# Mutating an antibody against the hydrophobic patch of azurin-2

The antibody in this tutorial covers a largely nonpolar surface of azurin-2, a copper protein from Alcaligenes xylosoxydans xylosoxydans. Loops and short helices there present several methionines alongside alanine, valine, proline and aromatic side chains, with a few polar and charged groups.

Target sequence: AQCEATVESNDAMQYNVKEIVVDKSCKQFTMHLKHVGKMAKVAMGHNLVLTKDADKQAVATDGMGAGLAQDYVKAGDTRVIAHTKVIGGGESDSVTFDVSKIAAGENYAYFCSFPGHWAMMKGTLKLGS

Starting antibody Fv: VH: EVQLVESGGGLVQPGGSLRLSCAASGFDISIWAMNWVRQAPGKGLEWVGQITFFLETYTTHYAESVKGRFTISRDDSKNSLYLQMNSLKTEDTAVYYCARSISPLGFGIAYWGQGTTVTVSS VL: DIVMTQTPLSLSVTPGQPASISCKSSQSLVYIEGYQLLNWVLQKPGQSPQRLIYEVSIRASGVPDRFSGSGSGTDFTLKISRVEAEDVGVYYCMQSLKNYTFGQGTKLEIK

Predicted complex (target, then binder):
């Protein structure tokens, strides 16, 4: 379906894509995360966390304290639009969100909230015209 | 390419001080847990300590044999790791390696430097 | 501290023959979700140490498949299926669960 995107992540703390454009015709959108590396999630885990761009640093910082058991996302964080689980090498996870939660003209970010990762592992998300 | 280059080793008398440096290239040192490991002449490897970033704080850990005498620090603007060694003893004589952990949280060592030699003798 | 004990401390092997090194820890190395933080490090003559195996059994990049790691809990093994001349050096196990500690090292020589 055209209302989805796949992001690969690896043992070098990289995503393979820098931008996701959500077609405005989509009612729901699915982000798929694959970890193509070999390292365990405890050491090199990755997730996708979707927020407004302005919120990403605060969400990532608060997520460090939440711990791996909470996928490094603070419980009940209303700034988080959607997030996957933290996954390790060879694993995959997906999350679906209602496109009504994002607005045209607003800047959104997806990033990895595993401690230390968001500076290198981030991209933009926007609603297409 | 990840590279770690240690410097600052030399001859020092017991009770003296020495500061080792490690210049990192090919990665951002501020992201990764960083270690010092040493090897006395003819002996095995001994972990000296680690500096990590967690919960908005740099946290250091040290082997018992050096605790209170050695301090690990970093200068992120220079992409460099340091080991301040005070109250040196003859048993601190070793090759000192700078090492990058596998993860920002530690959990192993992925890359090693070339080492710098510290000799503590009268 | 977690004490790591290697056996044997020295090993002399004819080229092409297998080698096996045992590593025992004083505490379980099992972490969250069953991950085990046991590593193997090789130091070739005159060189810096290099990562060989991490998380018990995962070979680092560039490490030949004749090297394999196994074990669980407190008992771990490194095997070399066919020793080659380039394999000489000192092999260390290392736990990375807490403040890192190394085994004593096993010197591998060709006879």
């Amino acid at each position: 379906a055209q209302c989805e995107a796949t992001v690969e992540s690896n043992d070098a703390m990289q995503y393979n894509v820098k931008e996701i454009v959500v077609d405005k015709s989509c009612k729901q959108f699915t982000m798929h995360l694959k970890h193509v590396g070999k390292m365990a999630k405890v050491a090199m885990g990755h997730n996708l966390v979707l927020t407004k761009d302005a919120d990403k640093q605060a969400v990532a910082t608060d997520g460090m304290g939440a711990g791996l058991a909470q996928d490094y996302v603070k419980a009940g964080d209303t700034r988080v639009i959607a997030h996957t689980k933290v996954i390790g090498g060879g694993e995959s996870d997906s999350v679906t969100f209602d496109v009504s939660k994002i607005a045209a003209g607003e800047n959104y970010a997806y990033f990895c909230s595993f401690p230390g990762h968001w500076a290198m592992m981030k991209g933009t998300l926007k609603l297409g015209s | 390419e990840v590279q770690l280059v240690e410097s600052g080793g030399g001859l020092v008398q017991p009770g003296g001080s020495l500061r080792l440096s490690c210049a990192a290239s090919g990665f951002d040192i501020s992201i990764w847990a960083m270690n010092w490991v040493r090897q006395a002449p003819g002996k095995g490897l001994e972990w000296v300590g680690q500096i990590t970033f967690f919960l908005e704080t740099y946290t250091t850990h040290y082997a018992e044999s050096v605790k209170g005498r050695f301090t690990i620090s970093r200068d992120d603007s220079k992409n460099s790791l340091y080991l301040q060694m005070n109250s040196l003893k003859t048993e601190d004589t070793a090759v000192y390696y700078c090492a990058r952990s596998i993860s920002p949280l530690g959990f192993g060592i992925a890359y090693w430097g070339q080492g710098t030699t510290v000799t503590v003798s009268s | 501290d977690i004490v790591m004990t290697q056996t044997p401390l020295s090993l002399s092997v004819t080229p092409g023959q297998p080698a096996s090194i045992s590593c025992k820890s004083s505490q379980s190395l099992v972490y969250i979700e069953g991950y085990q933080l046991l590593n193997w490090v090789l130091q070739k003559p005159g060189q810096s140490p290099q990562r060989l195996i991490y998380e018990v059994s995962i070979r680092a990049s560039g490490v030949p498949d004749r090297f394999s790691g196994s074990g669980s809990g407190t008992d771990f093994t490194l095997k070399i299926s066919r020793v080659e001349a380039e394999d000489v050096g000192v092999y260390y196990c290392m736990q990375s669960l807490k403040n890192y500690t190394f085994g004593q090292g096993t010197k591998l020589e060709i006879k």

Antibody residues are marked VH or VL, and all others belong to azurin. Numbering runs sequentially along each chain and follows no antibody scheme. Every structure and outcome here is a computational prediction, untested by experiment. Each variant is made from the running best and compared with it, beginning with the starting antibody.

## VH Glu56Asp + VL Asn99Gly

VH Glu56 in CDR-H2 rests against Thr61, while VL Asn99 in CDR-L3 has no consistent target contact. What happens when both are shortened?

The pair is predicted to be tolerated, and the running best stays. The aspartate only grazes Thr61, suggesting that this contact contributes little.

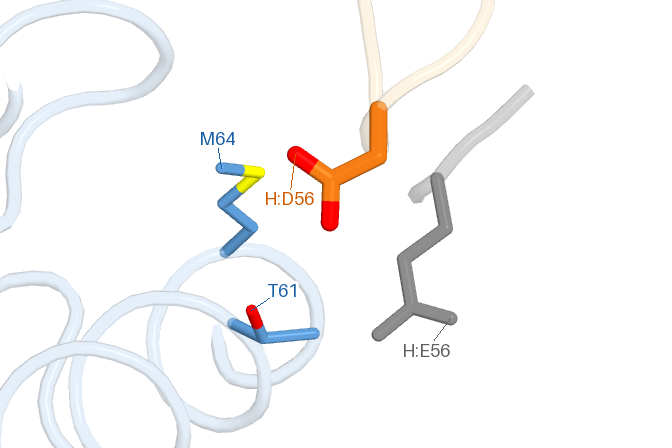
VH Glu56Asp near Thr61 and Met64, with the old side chain gray, the new one orange and target residues blue. Throughout, dashed lines are the polar contacts of just the one model drawn; the text counts only contacts that most of the models share.

## VH Leu55Ile + VH Glu56Gln

These CDR-H2 neighbors lie against Met64 and Thr61, respectively. Does reshaping one and neutralizing the other matter?

The modelled interaction hardly changes, and neither mutation is kept. Isoleucine still meets Met64, apparently standing in for leucine, while glutamine brushes Gln57, Thr61 and Met64.

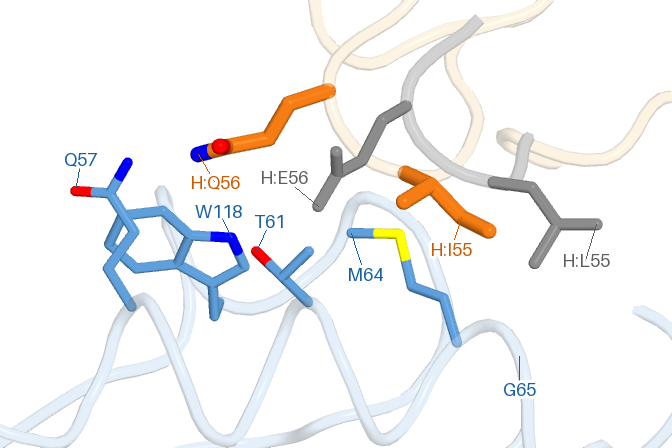
VH Leu55Ile + VH Glu56Gln with Gln57, Thr61 and Met64.

## VH Leu105Val

VH Leu105 in CDR-H3 sits against Phe114 and Pro115. Can a smaller hydrophobic residue do its job?

This variant is predicted to bind worse and is dropped. It has no reliable pose, but valine may be too short to reach those rings.

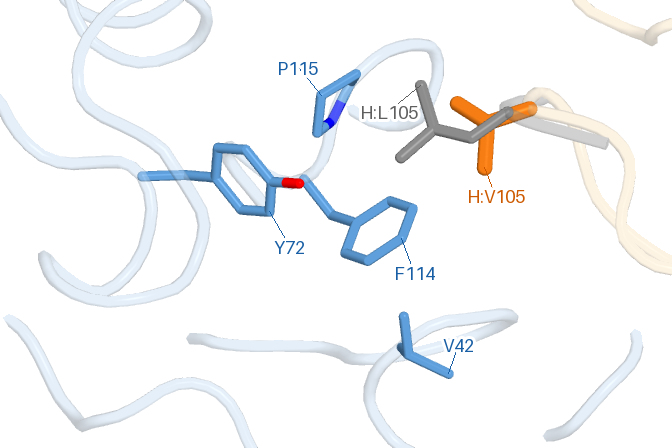
VH Leu105Val with Phe114 and Pro115.

## VH Ser103Gly + VH Ile109Leu

In CDR-H3, VH Ser103 touches Ala43 and hydrogen-bonds to its backbone, whereas VH Ile109 makes no lasting target contact. What follows from changing both?

The modelled interaction gets weaker, so both originals stay. The antibody's placement becomes uncertain. Losing the hydroxyl or loosening the loop could be responsible, though the leucine may also contribute.

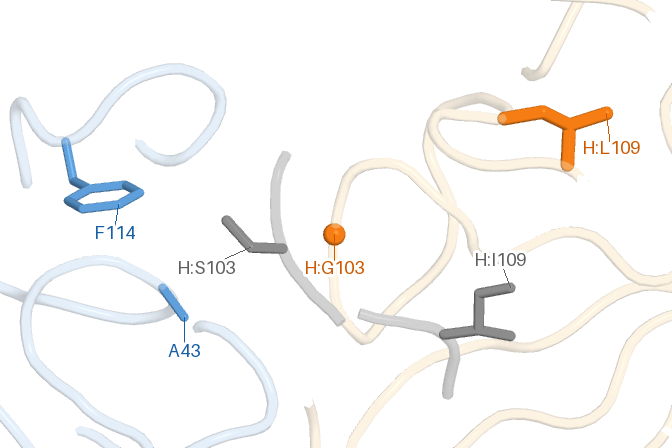
VH Ser103Gly + VH Ile109Leu with Ala43 and Phe114.

## VH Ile102Val + VH Leu105Lys

VH Ile102 in CDR-H3 contacts Met39, and VH Leu105 covers Phe114 and Pro115. How does trimming the first and charging the second play out?

The combination is expected to hurt and is discarded. No dependable pose emerges. A charge among nonpolar rings is plausibly costly, but the valine's share is unknown.

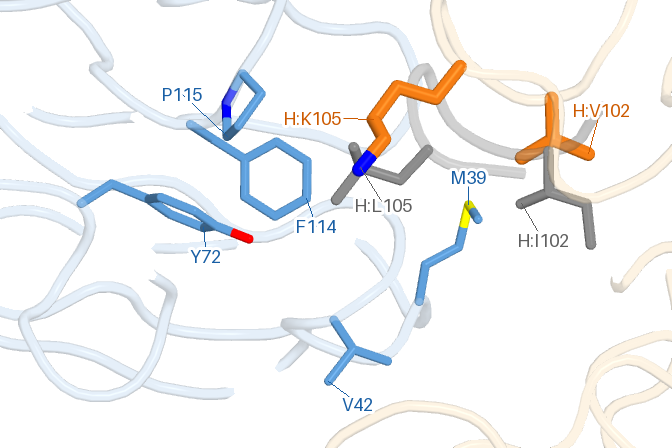
VH Ile102Val + VH Leu105Lys with Met39, Phe114 and Pro115.

## VH Leu105Ile + VL Tyr54Arg

What if the leucine on Phe114 and Pro115 becomes its isomer, while the framework residue VL Tyr54, which lies on Met39, becomes arginine?

Predicted binding is worse, and the running best stands. The new contacts cannot be assigned. Either altered branching or a charge beside Met39 might disturb the fit.

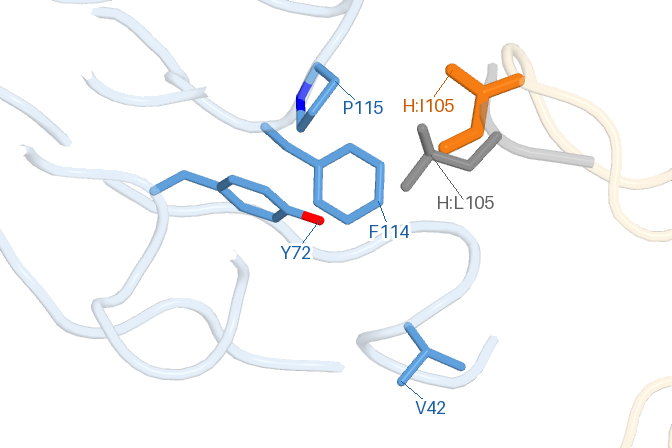
VH Leu105Ile with Phe114 and Pro115.

## VL Glu33Leu + VL Tyr35Trp

In CDR-L1, VL Glu33 forms a salt bridge with Lys41, and VL Tyr35 leans on Ala40 and Val42. Would more hydrophobic side chains suit this stretch?

The modelled interaction gets far weaker, and the pair is rejected. With no trustworthy pose, the lost charge pairing and crowding by tryptophan both remain possible causes.

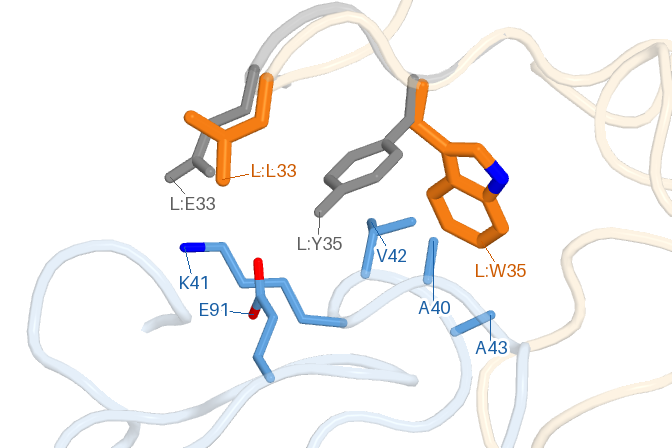
VL Glu33Leu + VL Tyr35Trp, overlaid on the earlier design's pose, with Ala40, Lys41 and Val42.

## VH Leu105Tyr

Could an aromatic ring take this leucine's place against Phe114 and Pro115?

The mutation is predicted to be damaging, so leucine remains. The binding geometry is unresolved, but since both smaller valine and larger tyrosine lose ground, leucine's shape probably matters.

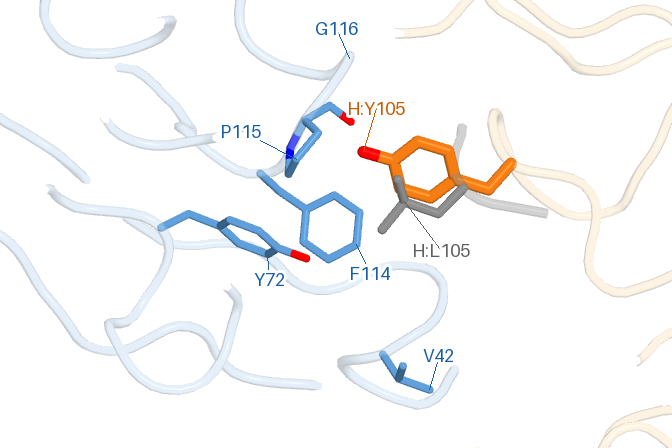
VH Leu105Tyr with Tyr72, Phe114 and Pro115.

## VH Phe54Val + VL Ile32Arg

VH Phe54 in CDR-H2 touches Pro115, while VL Ile32 in CDR-L1 has no regular partner on azurin. What comes of shrinking one and making the other long and charged?

This variant is predicted to bind better and becomes the running best. Valine settles against Met64, arginine hydrogen-bonds to Tyr72, and VH Glu56 gains a hydrogen bond to Gln57. Meanwhile VH Ser103 loses its bond to Ala43, VH Phe107 leaves Val42, and VL Glu33 stops packing against Lys41. Such scattered changes suggest that the antibody shifts its seat, and neither mutation can be credited alone.

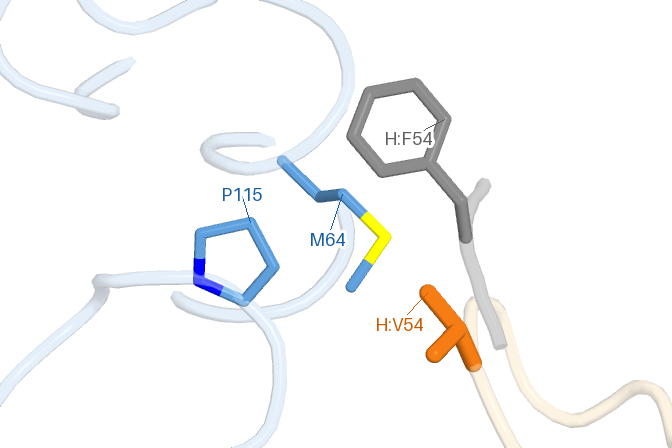
VH Phe54Val with Met64 and Pro115.

## VH Trp32Leu + VL Glu55Tyr

VH Trp32 in CDR-H1 now lies against Met13 and Met120, and VL Glu55 in CDR-L2 touches Ala40 and hydrogen-bonds to its backbone. Can one site give up an aromatic side chain as the other gains one?

The pair is expected to hurt badly and is set aside. No convincing pose remains. Leucine may cover the methionines poorly, or tyrosine may crowd Ala40.

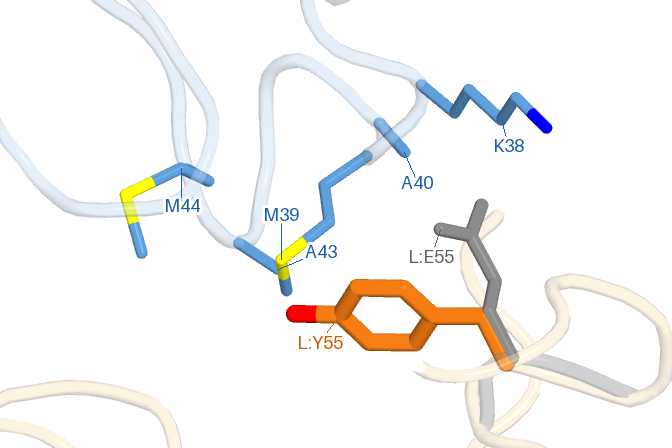
VL Glu55Tyr, overlaid on the earlier design's pose, with Lys38, Met39 and Ala40.

## VL Arg32Met

VL Arg32 hydrogen-bonds to Tyr72. What does a long but uncharged side chain do there?

Predicted binding is about the same, so arginine stays. Methionine rests on Val42 and Leu68, and VL Glu55 loses its bond to Ala40. Nonpolar contact may offset the missing hydrogen bonds.

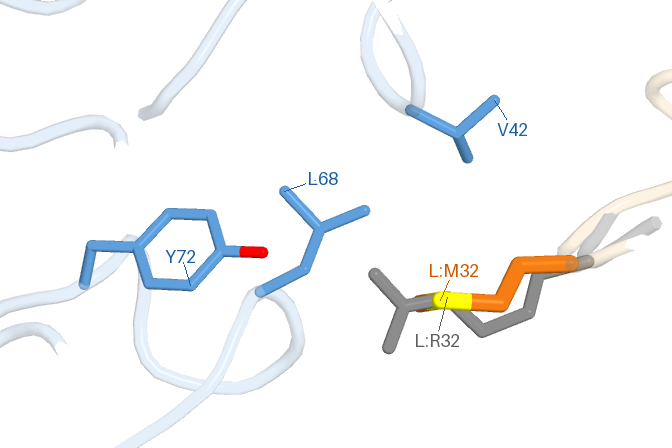
VL Arg32Met with Val42, Leu68 and Tyr72.

## VH Ile102Met

VH Ile102 meets Met39 with a branched side chain. How does an unbranched one compare?

The modelled interaction gets stronger, and the mutation joins the running best. Methionine keeps the same partner, while the bond from VL Glu55 to Ala40 disappears. These contacts do not explain the gain, though a flexible side chain might fit Met39 more closely.

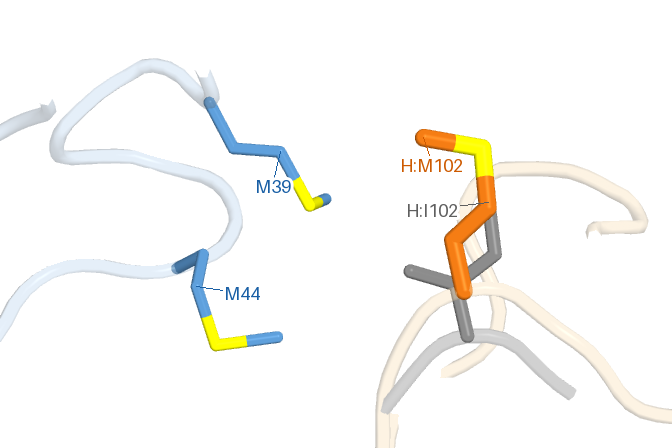
VH Ile102Met with Met39 and Met44.

## VH Ser103Phe + VL Ile58Leu

VH Ser103 now only skims Ala43 and Met44, and VL Ile58 in CDR-L2 contacts Lys38. What happens with a ring at the first position and different branching at the second?

The variant is predicted to bind far worse and is dropped. It cannot be placed with confidence. There may be no room for phenylalanine, although the leucine's effect is not separated out.

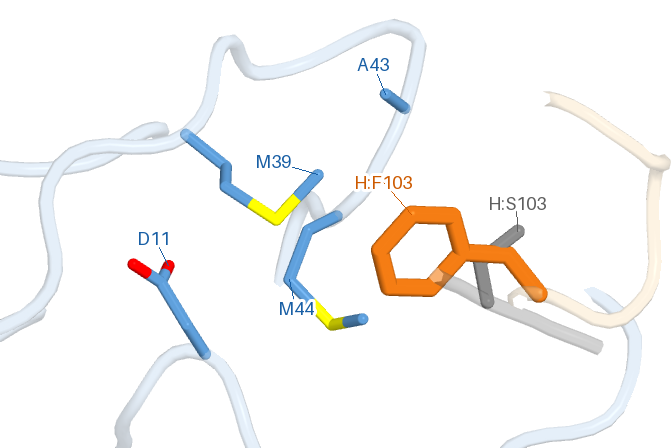
VH Ser103Phe with Met39, Ala43 and Met44.

## VH Ser30Asn + VL Glu55Asp

VH Ser30 in CDR-H1 has no stable target contact, and VL Glu55 now scarcely reaches Ala40. Do conservative mutations here register?

Together they are predicted to be advantageous, and both enter the running best. Asparagine finds no steady partner and aspartate just brushes Met39. Elsewhere VH Leu55 picks up Thr61 and VH Ile31 loses Met13. The contacts offer no clear explanation, so the effect may be indirect.

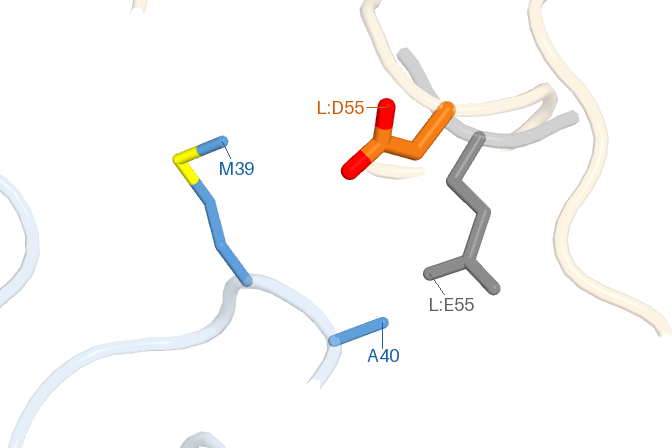
VL Glu55Asp with Met39 and Ala40.

## VL Arg32Ala + VL Tyr35Leu

VL Arg32 now lies along Val42 and Leu68, and VL Tyr35 spans Ala40, Val42 and Ala43. How do smaller side chains fare?

The modelled interaction weakens, and neither is kept. Alanine retains only Val42, and leucine misses Ala43. VL Tyr54 gains Met39, but VH Val54 loses Met64, VH Leu55 loses Thr61 and VL Glu33 loses Val42. Bulk in CDR-L1 may help seat both chains.

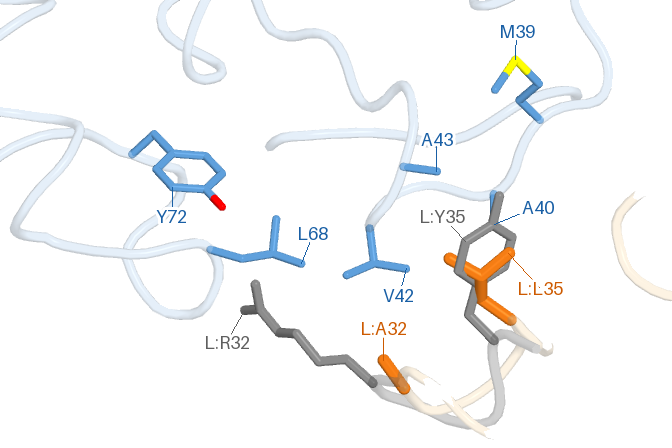
VL Arg32Ala + VL Tyr35Leu with Ala40, Val42, Ala43 and Leu68.

## VH Ser30Asn + Phe54Val + Ile102Met with VL Ile32Arg + Glu55Asp

The best design overall carries these five mutations. It is predicted to bind far better than the start, with moderate confidence in its modelled interface.

Final sequence: VH: EVQLVESGGGLVQPGGSLRLSCAASGFDINIWAMNWVRQAPGKGLEWVGQITFVLETYTTHYAESVKGRFTISRDDSKNSLYLQMNSLKTEDTAVYYCARSMSPLGFGIAYWGQGTTVTVSS VL: DIVMTQTPLSLSVTPGQPASISCKSSQSLVYREGYQLLNWVLQKPGQSPQRLIYDVSIRASGVPDRFSGSGSGTDFTLKISRVEAEDVGVYYCMQSLKNYTFGQGTKLEIK

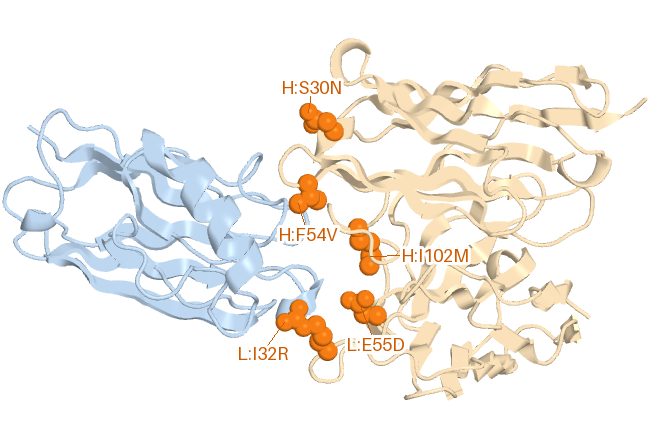
The final complex, with azurin pale blue, the antibody pale orange and side chains that differ from the start as orange spheres.

## What azurin-2 asks of a binder

The predictions favor closely fitted nonpolar side chains over the methionine-rich surface. VH Ile31 and VH Trp32 cover Met120, VH Trp32 and VH Pro104 meet Met13, and VH Val54 and VH Leu55 share Met64. Against Met39, methionine is preferred to isoleucine at VH 102, the only gain traced to a single mutation.

Around Val42, they favor tyrosine at VL 35 and a long side chain, arginine or methionine, at VL 32. VH Glu56 supplies a hydrogen bond to Gln57, though that position tolerates change in the starting antibody.

They also favor keeping VH Leu105, even though it is not among the final design's steady contacts, and serine at VH 103. Replacing that serine, shrinking VH Trp32, putting a ring at VL 55 and removing the charge at VL 33 are best avoided, bearing in mind that each of these predicted losses comes with a second mutation. Even on this hydrophobic surface, shape appears to count for more than added hydrophobicity.